# Editing a nanobody against ribonuclease VapC

The target, bacterial ribonuclease VapC: MKNNSLIYLLDTNVCIMYLKGKSLSINHHLDNLEPEKIAVCSVVKAELFYGSMRSNNLQKAIAVQKIFIEQFVSLPFDDECAENYGKIRADLANSGTPISSNDIQIASIALVNNLILVTHNVREFKRVKGLQIEDWEIV

The starting nanobody, numbered sequentially: EVQLVESGGGVVQPGGSLRLSCVASRIDIGLSNFAWYRQTPGNQRDWLATIEFDDRISYADSVKGRFTVSRDNAKNTVYLQMNSLRPEDTALYYCRDKVLRYWGQGTLVTVSS

Predicted structure:
Amino acid sequence: MKNNSLIYLLDTNVCIMYLKGKSLSINHHLDNLEPEKIAVCSVVKAELFYGSMRSNNLQKAIAVQKIFIEQFVSLPFDDECAENYGKIRADLANSGTPISSNDIQIASIALVNNLILVTHNVREFKRVKGLQIEDWEIV
Amino acid sequence: EVQLVESGGGVVQPGGSLRLSCVASRIDIGLSNFAWYRQTPGNQRDWLATIEFDDRISYADSVKGRFTVSRDNAKNTVYLQMNSLRPEDTALYYCRDKVLRYWGQGTLVTVSS
């Protein structure tokens, strides 16, 4: 059963920017939401853990990353997402407007779960038909 | 429960210095990122500085060169050293754990002649 309180799916950069603390707009949006309304999917986690593994202090970096992401709902890239991925990629290829494989996977998770994707990369994600997008970096 | 307690605020003349402390309980500050913010009445909180778990530090342009953030893991305390204070630095100052998302209660700094 899908979590019926979920609203938002965060992209990787939103997580990074929030942890740095500089963006008041990202702080405002995320701090005024209950964690149960927010998802961080497996593809975003893979990107975040890659960054942690590149750290000079990787044991602390991994620990910090886990503490942060475990506060939010986790969503997998499952078989239903995989079917949706195929449709998105074919549509984008037919339109001559490709986006990266990781971005298609993130978009497919958002679409399958009927979530709003939070991203600053609006130009590329707008190419995905039916995807709801919010940009928390703008005021 | 996690608590962050700011202290060290007060009244100081322009050009003066203050050191703010943020003492954490029931968390290991070495496994988190901490940021300092300030707020004047009727305005949103302004970001001032962040110290990350690996000691990477960033500052807002308005305070760069005057403010220094540091941490002492043995005392479980984050500091904000404020030098060359100006009247526009008058505000309520907050520390925040960015990973666990806790706020302190704030400490008031007044810079006046």
């Amino acid at each position: 059963m899908k979590n019926n309180s979920l609203i938002y799916l965060l992209d990787t950069n939103v997580c990074i920017m929030y942890l740095k603390g500089k963006s008041l707009s990202i702080n405002h949006h995320l701090d005024n939401l209950e964690p149960e309304k927010i998802a961080v999917c497996s593809v975003v986690k893979a990107e975040l853990f890659y960054g942690s593994m590149r750290s000079n202090n990787l044991q602390k970096a991994i620990a910090v990353q886990k503490i942060f992401i475990e506060q939010f709902v986790s969503l997998p890239f499952d078989d239903e997402c995989a079917e949706n991925y195929g449709k998105i990629r074919a549509d984008l290829a037919n339109s001559g407007t490709p986006i990266s494989s990781n971005d298609i996977q993130i978009a497919s998770i958002a679409l399958v779960n009927n979530l709003i994707l939070v991203t600053h990369n609006v130009r590329e994600f707008k190419r995905v038909k039916g995807l709801q997008i919010e940009d928390w970096e703008i005021v | 429960e996690v608590q962050l307690v700011e202290s060290g605020g007060g009244v100081v003349q322009p050009g003066g210095s203050l050191r703010l402390s943020c003492v954490a309980s029931r968390i290991d500050i070495g496994l988190s990122n901490f940021a300092w913010y300030r707020q004047t009445p009727g305005n949103q909180r302004d970001w001032l500085a962040t110290i990350e778990f690996d000691d990477r530090i960033s500052y807002a342009d308005s305070v760069k060169g005057r403010f220094t953030v540091s941490r002492d893991n043995a005392k479980n305390t984050v500091y904000l050293q404020m030098n060359s204070l100006r009247p526009e630095d008058t505000a309520l100052y907050y520390c925040r754990d960015k990973v666990l998302r806790y706020w302190g209660q704030g400490t008031l700094v007044t810079v006046s002649s």

All structures and binding effects here are computed, and would need experiments to confirm them.

## Leu31→Phe/Ser32→Ala/Thr50→Asn

Q: If built, would Leu31→Phe/Ser32→Ala/Thr50→Asn bind better than the starting sequence?

A: Probably not; it is predicted to fall far short. Originally, binder Leu31 rests against target Lys60, Ser32 grazes target Val64, and Thr50 hydrogen-bonds to the backbone of target Lys20. The candidate cannot be placed reliably on VapC, so its contacts offer no explanation.

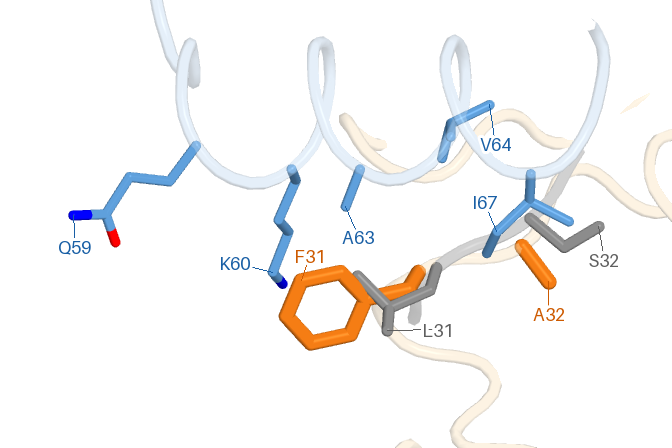
Leu31→Phe/Ser32→Ala near target Lys60, Ala63 and Val64, with old side chains gray, new ones orange and target residues blue. Dashes in these pictures mark polar contacts in a single prediction; some don't hold up in repeat predictions, and the text doesn't count them.

## Gly30→Asn/Phe53→Thr/Arg101→Pro

Q: Is Gly30→Asn/Phe53→Thr/Arg101→Pro beneficial, detrimental or neutral?

A: Strongly detrimental, by prediction. Binder Gly30 hardly reaches VapC, but Phe53 covers target Lys60, Ala61 and Val64, while Arg101 meets target Tyr18 and Phe72 and hydrogen-bonds to Gln71. The shorter replacements may be unable to span those surfaces, though no dependable pose emerges to check this.

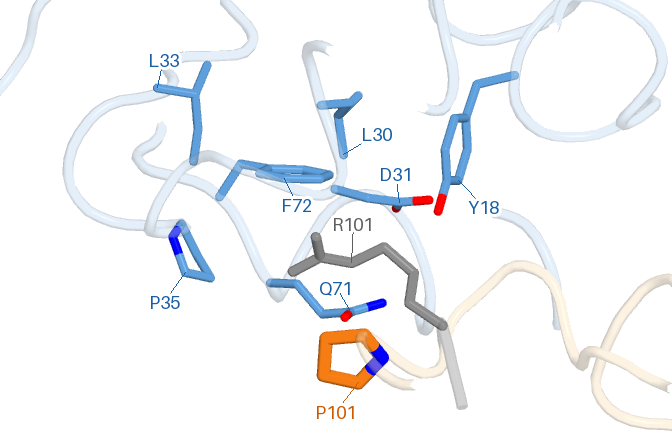
Arg101→Pro, overlaid on the earlier pose, near target Tyr18, Gln71 and Phe72.

## Arg96→Ser

Q: Does Arg96→Ser at least match the starting sequence?

A: Yes, and it is predicted to surpass it. Binder position 96 loses its salt bridge to target Asp31, and serine makes no lasting contact. However, binder Lys98 takes over the bridge, giving up its hydrogen bond to the backbone of target Tyr18, and binder Trp103 hydrogen-bonds to the same aspartate. Perhaps the neighboring positive side chains were competing. This candidate becomes the parent sequence.

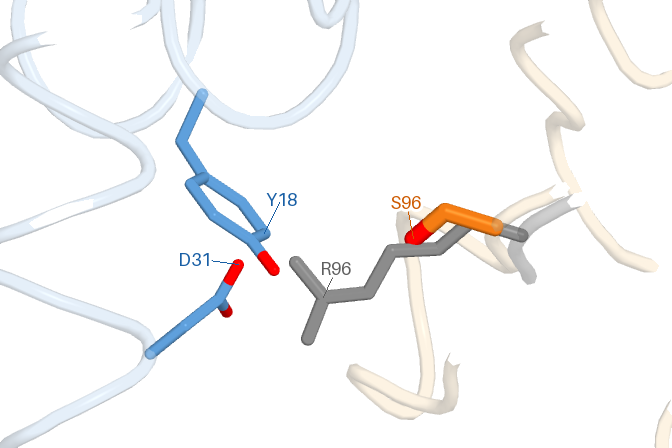
Arg96→Ser beside target Tyr18 and Asp31.

## Gly30→Ser/Leu100→Arg

Q: Which binds more strongly, Gly30→Ser/Leu100→Arg or the parent sequence?

A: The candidate is predicted to be stronger. Binder Ser30 skims target Lys60 as glycine did, and Arg100 lies against target Ile67 as leucine did, something the hydrocarbon stem of arginine allows. Binder Leu31 also reaches target Ala63. These modest differences do not reveal which edit helps, and both enter the parent sequence.

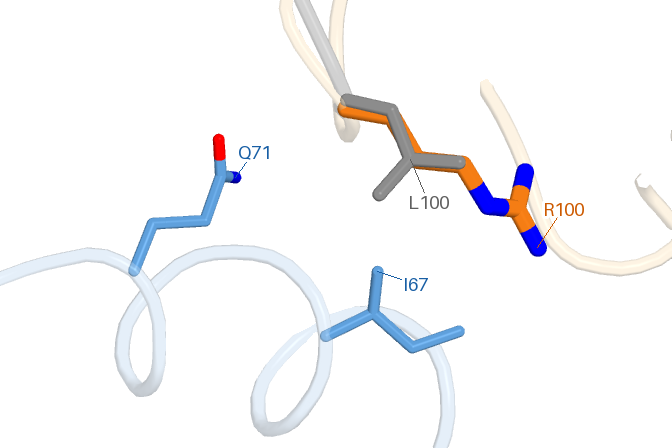
Leu100→Arg beside target Ile67 and Gln71.

## Leu31→Met

Q: Does the nanobody attach better after Leu31→Met?

A: No, predicted binding is about as before. In the binder's CDR1 loop, methionine keeps leucine's contacts with target Lys60 and Ala63 and trades Ile67 for Val64. Binder Ser30 adds a backbone hydrogen bond to target Lys60. Either hydrophobic side chain seems to fit this helix, and the parent sequence stays.

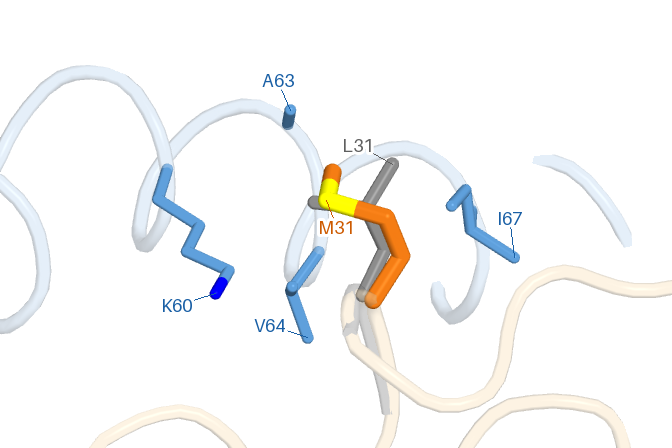
Leu31→Met among target Lys60, Ala63, Val64 and Ile67.

## Ser30→Ile

Q: True or false: Ser30→Ile weakens binding relative to the parent sequence.

A: False; it is expected to bind about as well. Isoleucine settles against target Lys60, which serine only brushes. Extra contact with a flexible lysine apparently buys little, so binder Ser30 remains.

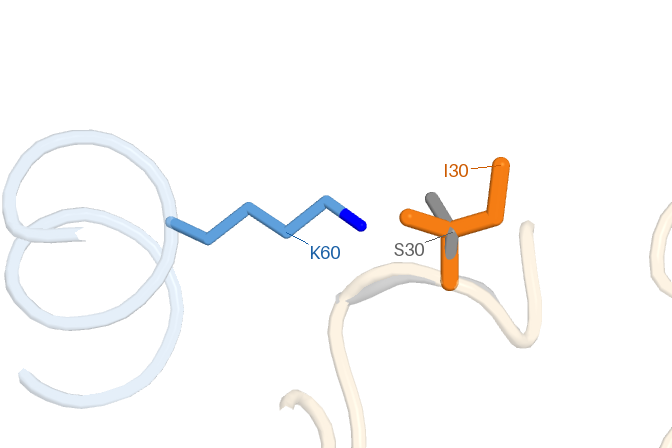
Ser30→Ile next to target Lys60.

## Leu31→Lys

Q: Would a nanobody built with Leu31→Lys beat the parent sequence?

A: Probably not; they are predicted to be even. Lysine retains target Ala63 but loses leucine's contacts with target Lys60 and Ile67, suggesting that those contribute little. The edit is not kept.

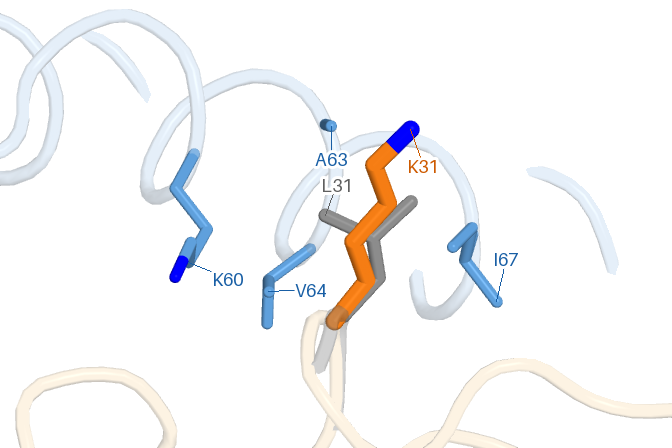
Leu31→Lys with target Lys60, Ala63, Val64 and Ile67.

## Arg100→Met/Arg101→Glu

Q: Which label fits Arg100→Met/Arg101→Glu: beneficial, detrimental or neutral?

A: Detrimental, with a large predicted loss. In the parent sequence, binder Arg100 touches target Ile67, while Arg101 leans on target Tyr18, Leu30 and Phe72 and hydrogen-bonds to Gln71 and the Leu30 backbone. The candidate has no trustworthy pose. Glutamate cannot donate hydrogen bonds as arginine does and might repel target Asp31, but its effect is not isolated.

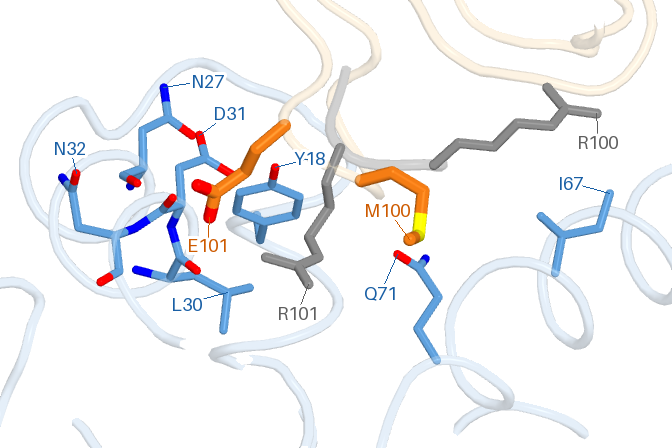
Arg100→Met/Arg101→Glu, overlaid on the earlier pose, near target Tyr18, Asp31, Ile67 and Gln71.

## Asn33→Val

Q: Is Asn33→Val at least as good as the parent sequence?

A: Yes, it is a predicted match. Valine cannot reproduce asparagine's hydrogen bond to the backbone of target Leu19 and only grazes that residue, which binder Val99 also stops touching. The bond appears dispensable, but the parent sequence stands.

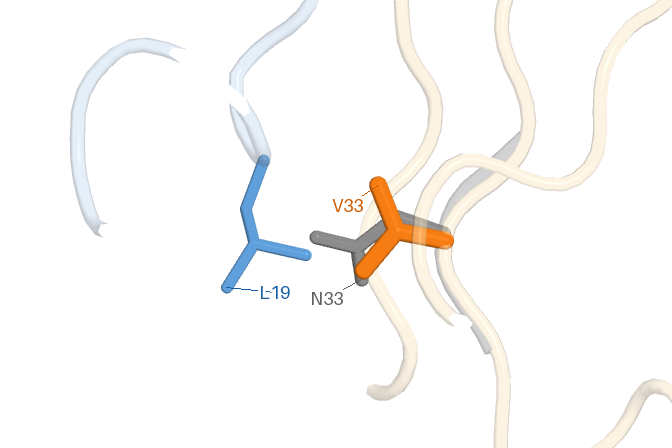
Asn33→Val beside target Leu19.

## Ser30→Trp/Glu52→Trp/Val99→Met

Q: How does Ser30→Trp/Glu52→Trp/Val99→Met rank against the parent sequence?

A: The parent sequence is predicted to bind far more strongly. Binder Trp30 still scarcely meets target Lys60. Trp52 replaces a salt bridge to target Lys20 with packing against Lys20, Gly21 and Asn27, and binder Met99 loses target Phe68.

The nanobody also shifts. Its Trp47 and Phe53 gain contacts, but its Tyr37 lets go of target Gly21, Leu24 and Asn27. Added bulk may be pushing the binder out of a better fit.

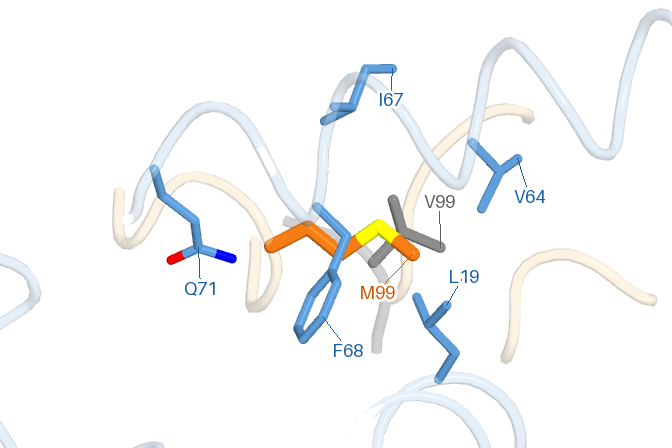
Val99→Met among target Leu19, Val64, Ile67, Phe68 and Gln71.

## Asn33→Met

Q: Does Asn33→Met improve attachment to VapC?

A: No, modelled binding is about the same. Methionine exchanges the hydrogen bond to target Leu19 for nonpolar contact. Meanwhile, binder Leu31, Lys98 and Val99 lose their links to target Ala63, Asp31 and Leu19, respectively. The contacts do not explain why this costs so little. Binder Asn33 stays.

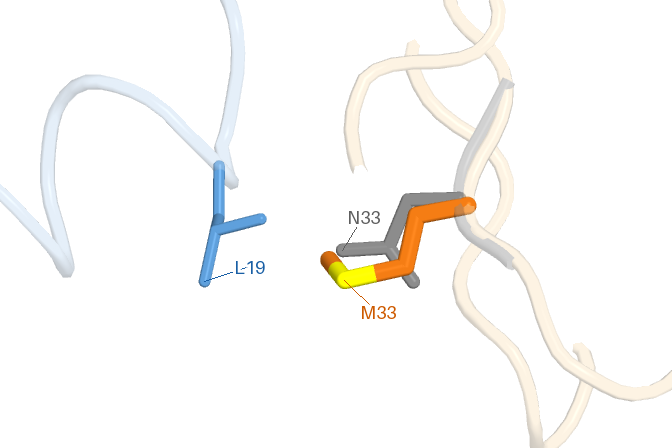
Asn33→Met beside target Leu19.

## Leu31→Met/Asn33→Leu/Arg101→Gly

Q: True or false: with Leu31→Met/Asn33→Leu/Arg101→Gly, binding falls below that of the parent sequence.

A: True; it is predicted to bind less well. Binder Met31 again trades target Ile67 for Val64, and Leu33 touches target Leu19 without the hydrogen bond. Gly101 reduces arginine's network to a faint touch on target Tyr18, and binder Lys98 loses its salt bridge. Since single edits at 31 and 33 are tolerated, losing Arg101 is the likeliest cause.

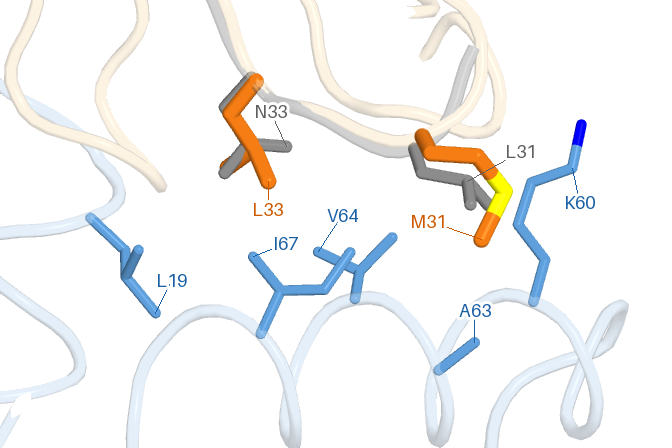
Leu31→Met/Asn33→Leu near target Leu19, Lys60, Ala63 and Val64.

## Leu31→Thr/Val99→Lys

Q: If made, would Leu31→Thr/Val99→Lys outperform the parent sequence?

A: Probably not; its predicted binding is far worse. In the parent sequence, binder Leu31 lies along the helix bearing target Lys60, and binder Val99 nestles among target Leu19, Val64, Ile67 and Phe68. Burying a charged lysine in that hydrophobic patch could be costly, although paired edits and the lack of a reliable pose leave this uncertain.

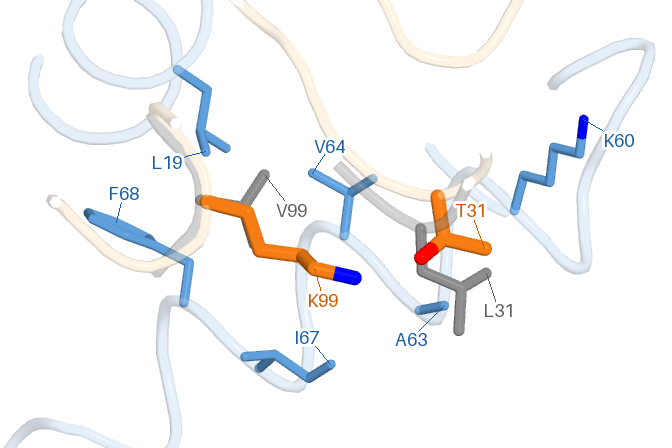
Leu31→Thr/Val99→Lys near target Leu19, Lys60, Val64, Ile67 and Phe68.

## Thr50→Ile/Val99→Leu

Q: Does Thr50→Ile/Val99→Leu count as beneficial, detrimental or neutral?

A: Detrimental, by a wide computed margin. Binder Ile50 touches target Lys20 but lacks the hydroxyl with which threonine can bond to its backbone. Binder Leu99 keeps target Val64, Ile67 and Gln71 but loses Leu19 and Phe68. Binder Leu31 and Lys98 also shed contacts, though Arg101 gains a hydrogen bond to target Leu33. The missing hydroxyl, a poorer shape at 99, or both may be responsible.

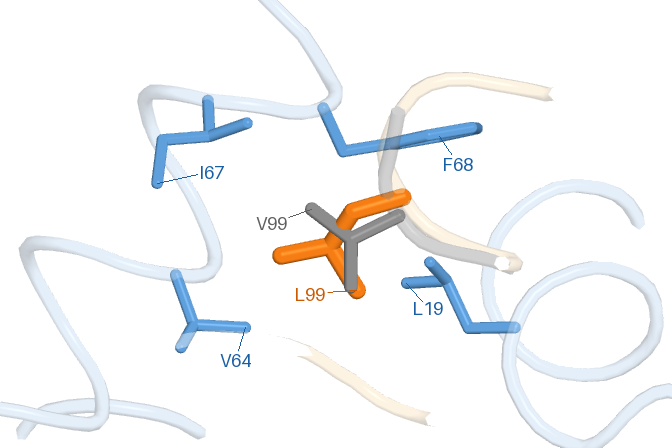
Val99→Leu among target Leu19, Val64, Ile67 and Phe68.

## Ser96→Arg/Lys98→Met/Val99→His

Q: Does Ser96→Arg/Lys98→Met/Val99→His clear the bar set by the parent sequence?

A: Yes, and it is predicted to exceed it. Where serine sat idle, binder Arg96 meets target Tyr18 and takes over from binder Lys98, hydrogen-bonding to target Asn27 and pairing with Asp31. Binder Met98 stays against target Tyr18 and Gly21, leaves Leu19, and bonds to Tyr18 through its own backbone. Binder His99 keeps valine's contacts except target Ile67.

As with Arg96→Ser, a single positive charge across positions 96 and 98 may suit this spot, though histidine could also contribute. All three edits are kept.

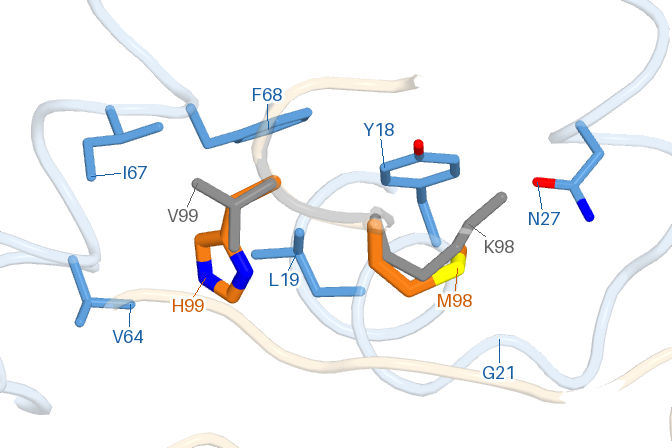
Lys98→Met/Val99→His near target Tyr18, Leu19, Gly21, Val64 and Phe68.

## The resulting nanobody

The best design carries Gly30→Ser/Lys98→Met/Val99→His/Leu100→Arg, with the original Arg96 restored, and is predicted to bind far better than the start.

Its sequence: EVQLVESGGGVVQPGGSLRLSCVASRIDISLSNFAWYRQTPGNQRDWLATIEFDDRISYADSVKGRFTVSRDNAKNTVYLQMNSLRPEDTALYYCRDMHRRYWGQGTLVTVSS

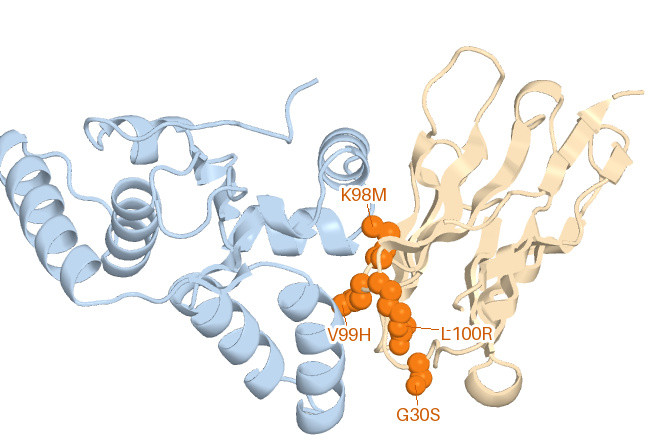
The final complex, with VapC pale blue, the nanobody pale orange and side chains that differ from the start as orange spheres.

## What VapC wants from a binder

The predictions favor a CDR3 that offers target Asp31 a positive partner, best seen with binder Arg96 beside an uncharged Met98. The hydrophobic patch around target Leu19, Val64 and Phe68 accepts valine or histidine at binder position 99. Arginine fits at 100 and looks especially valuable at 101, where it combines packing with hydrogen bonding to target Gln71.

Outside that loop, the favored designs retain binder Thr50's hydroxyl near the backbone of target Lys20, along with the binder's aromatic Tyr37, Trp47 and Phe53. Binder positions 30, 31 and 33 tolerate the single edits tried, without a predicted gain.

The predictions disfavor candidates that replace binder Arg101 or Thr50, shrink Phe53, put tryptophan at 52, or put lysine, leucine or methionine at 99. Each of those changes appears only alongside other edits, so its individual cost remains an inference.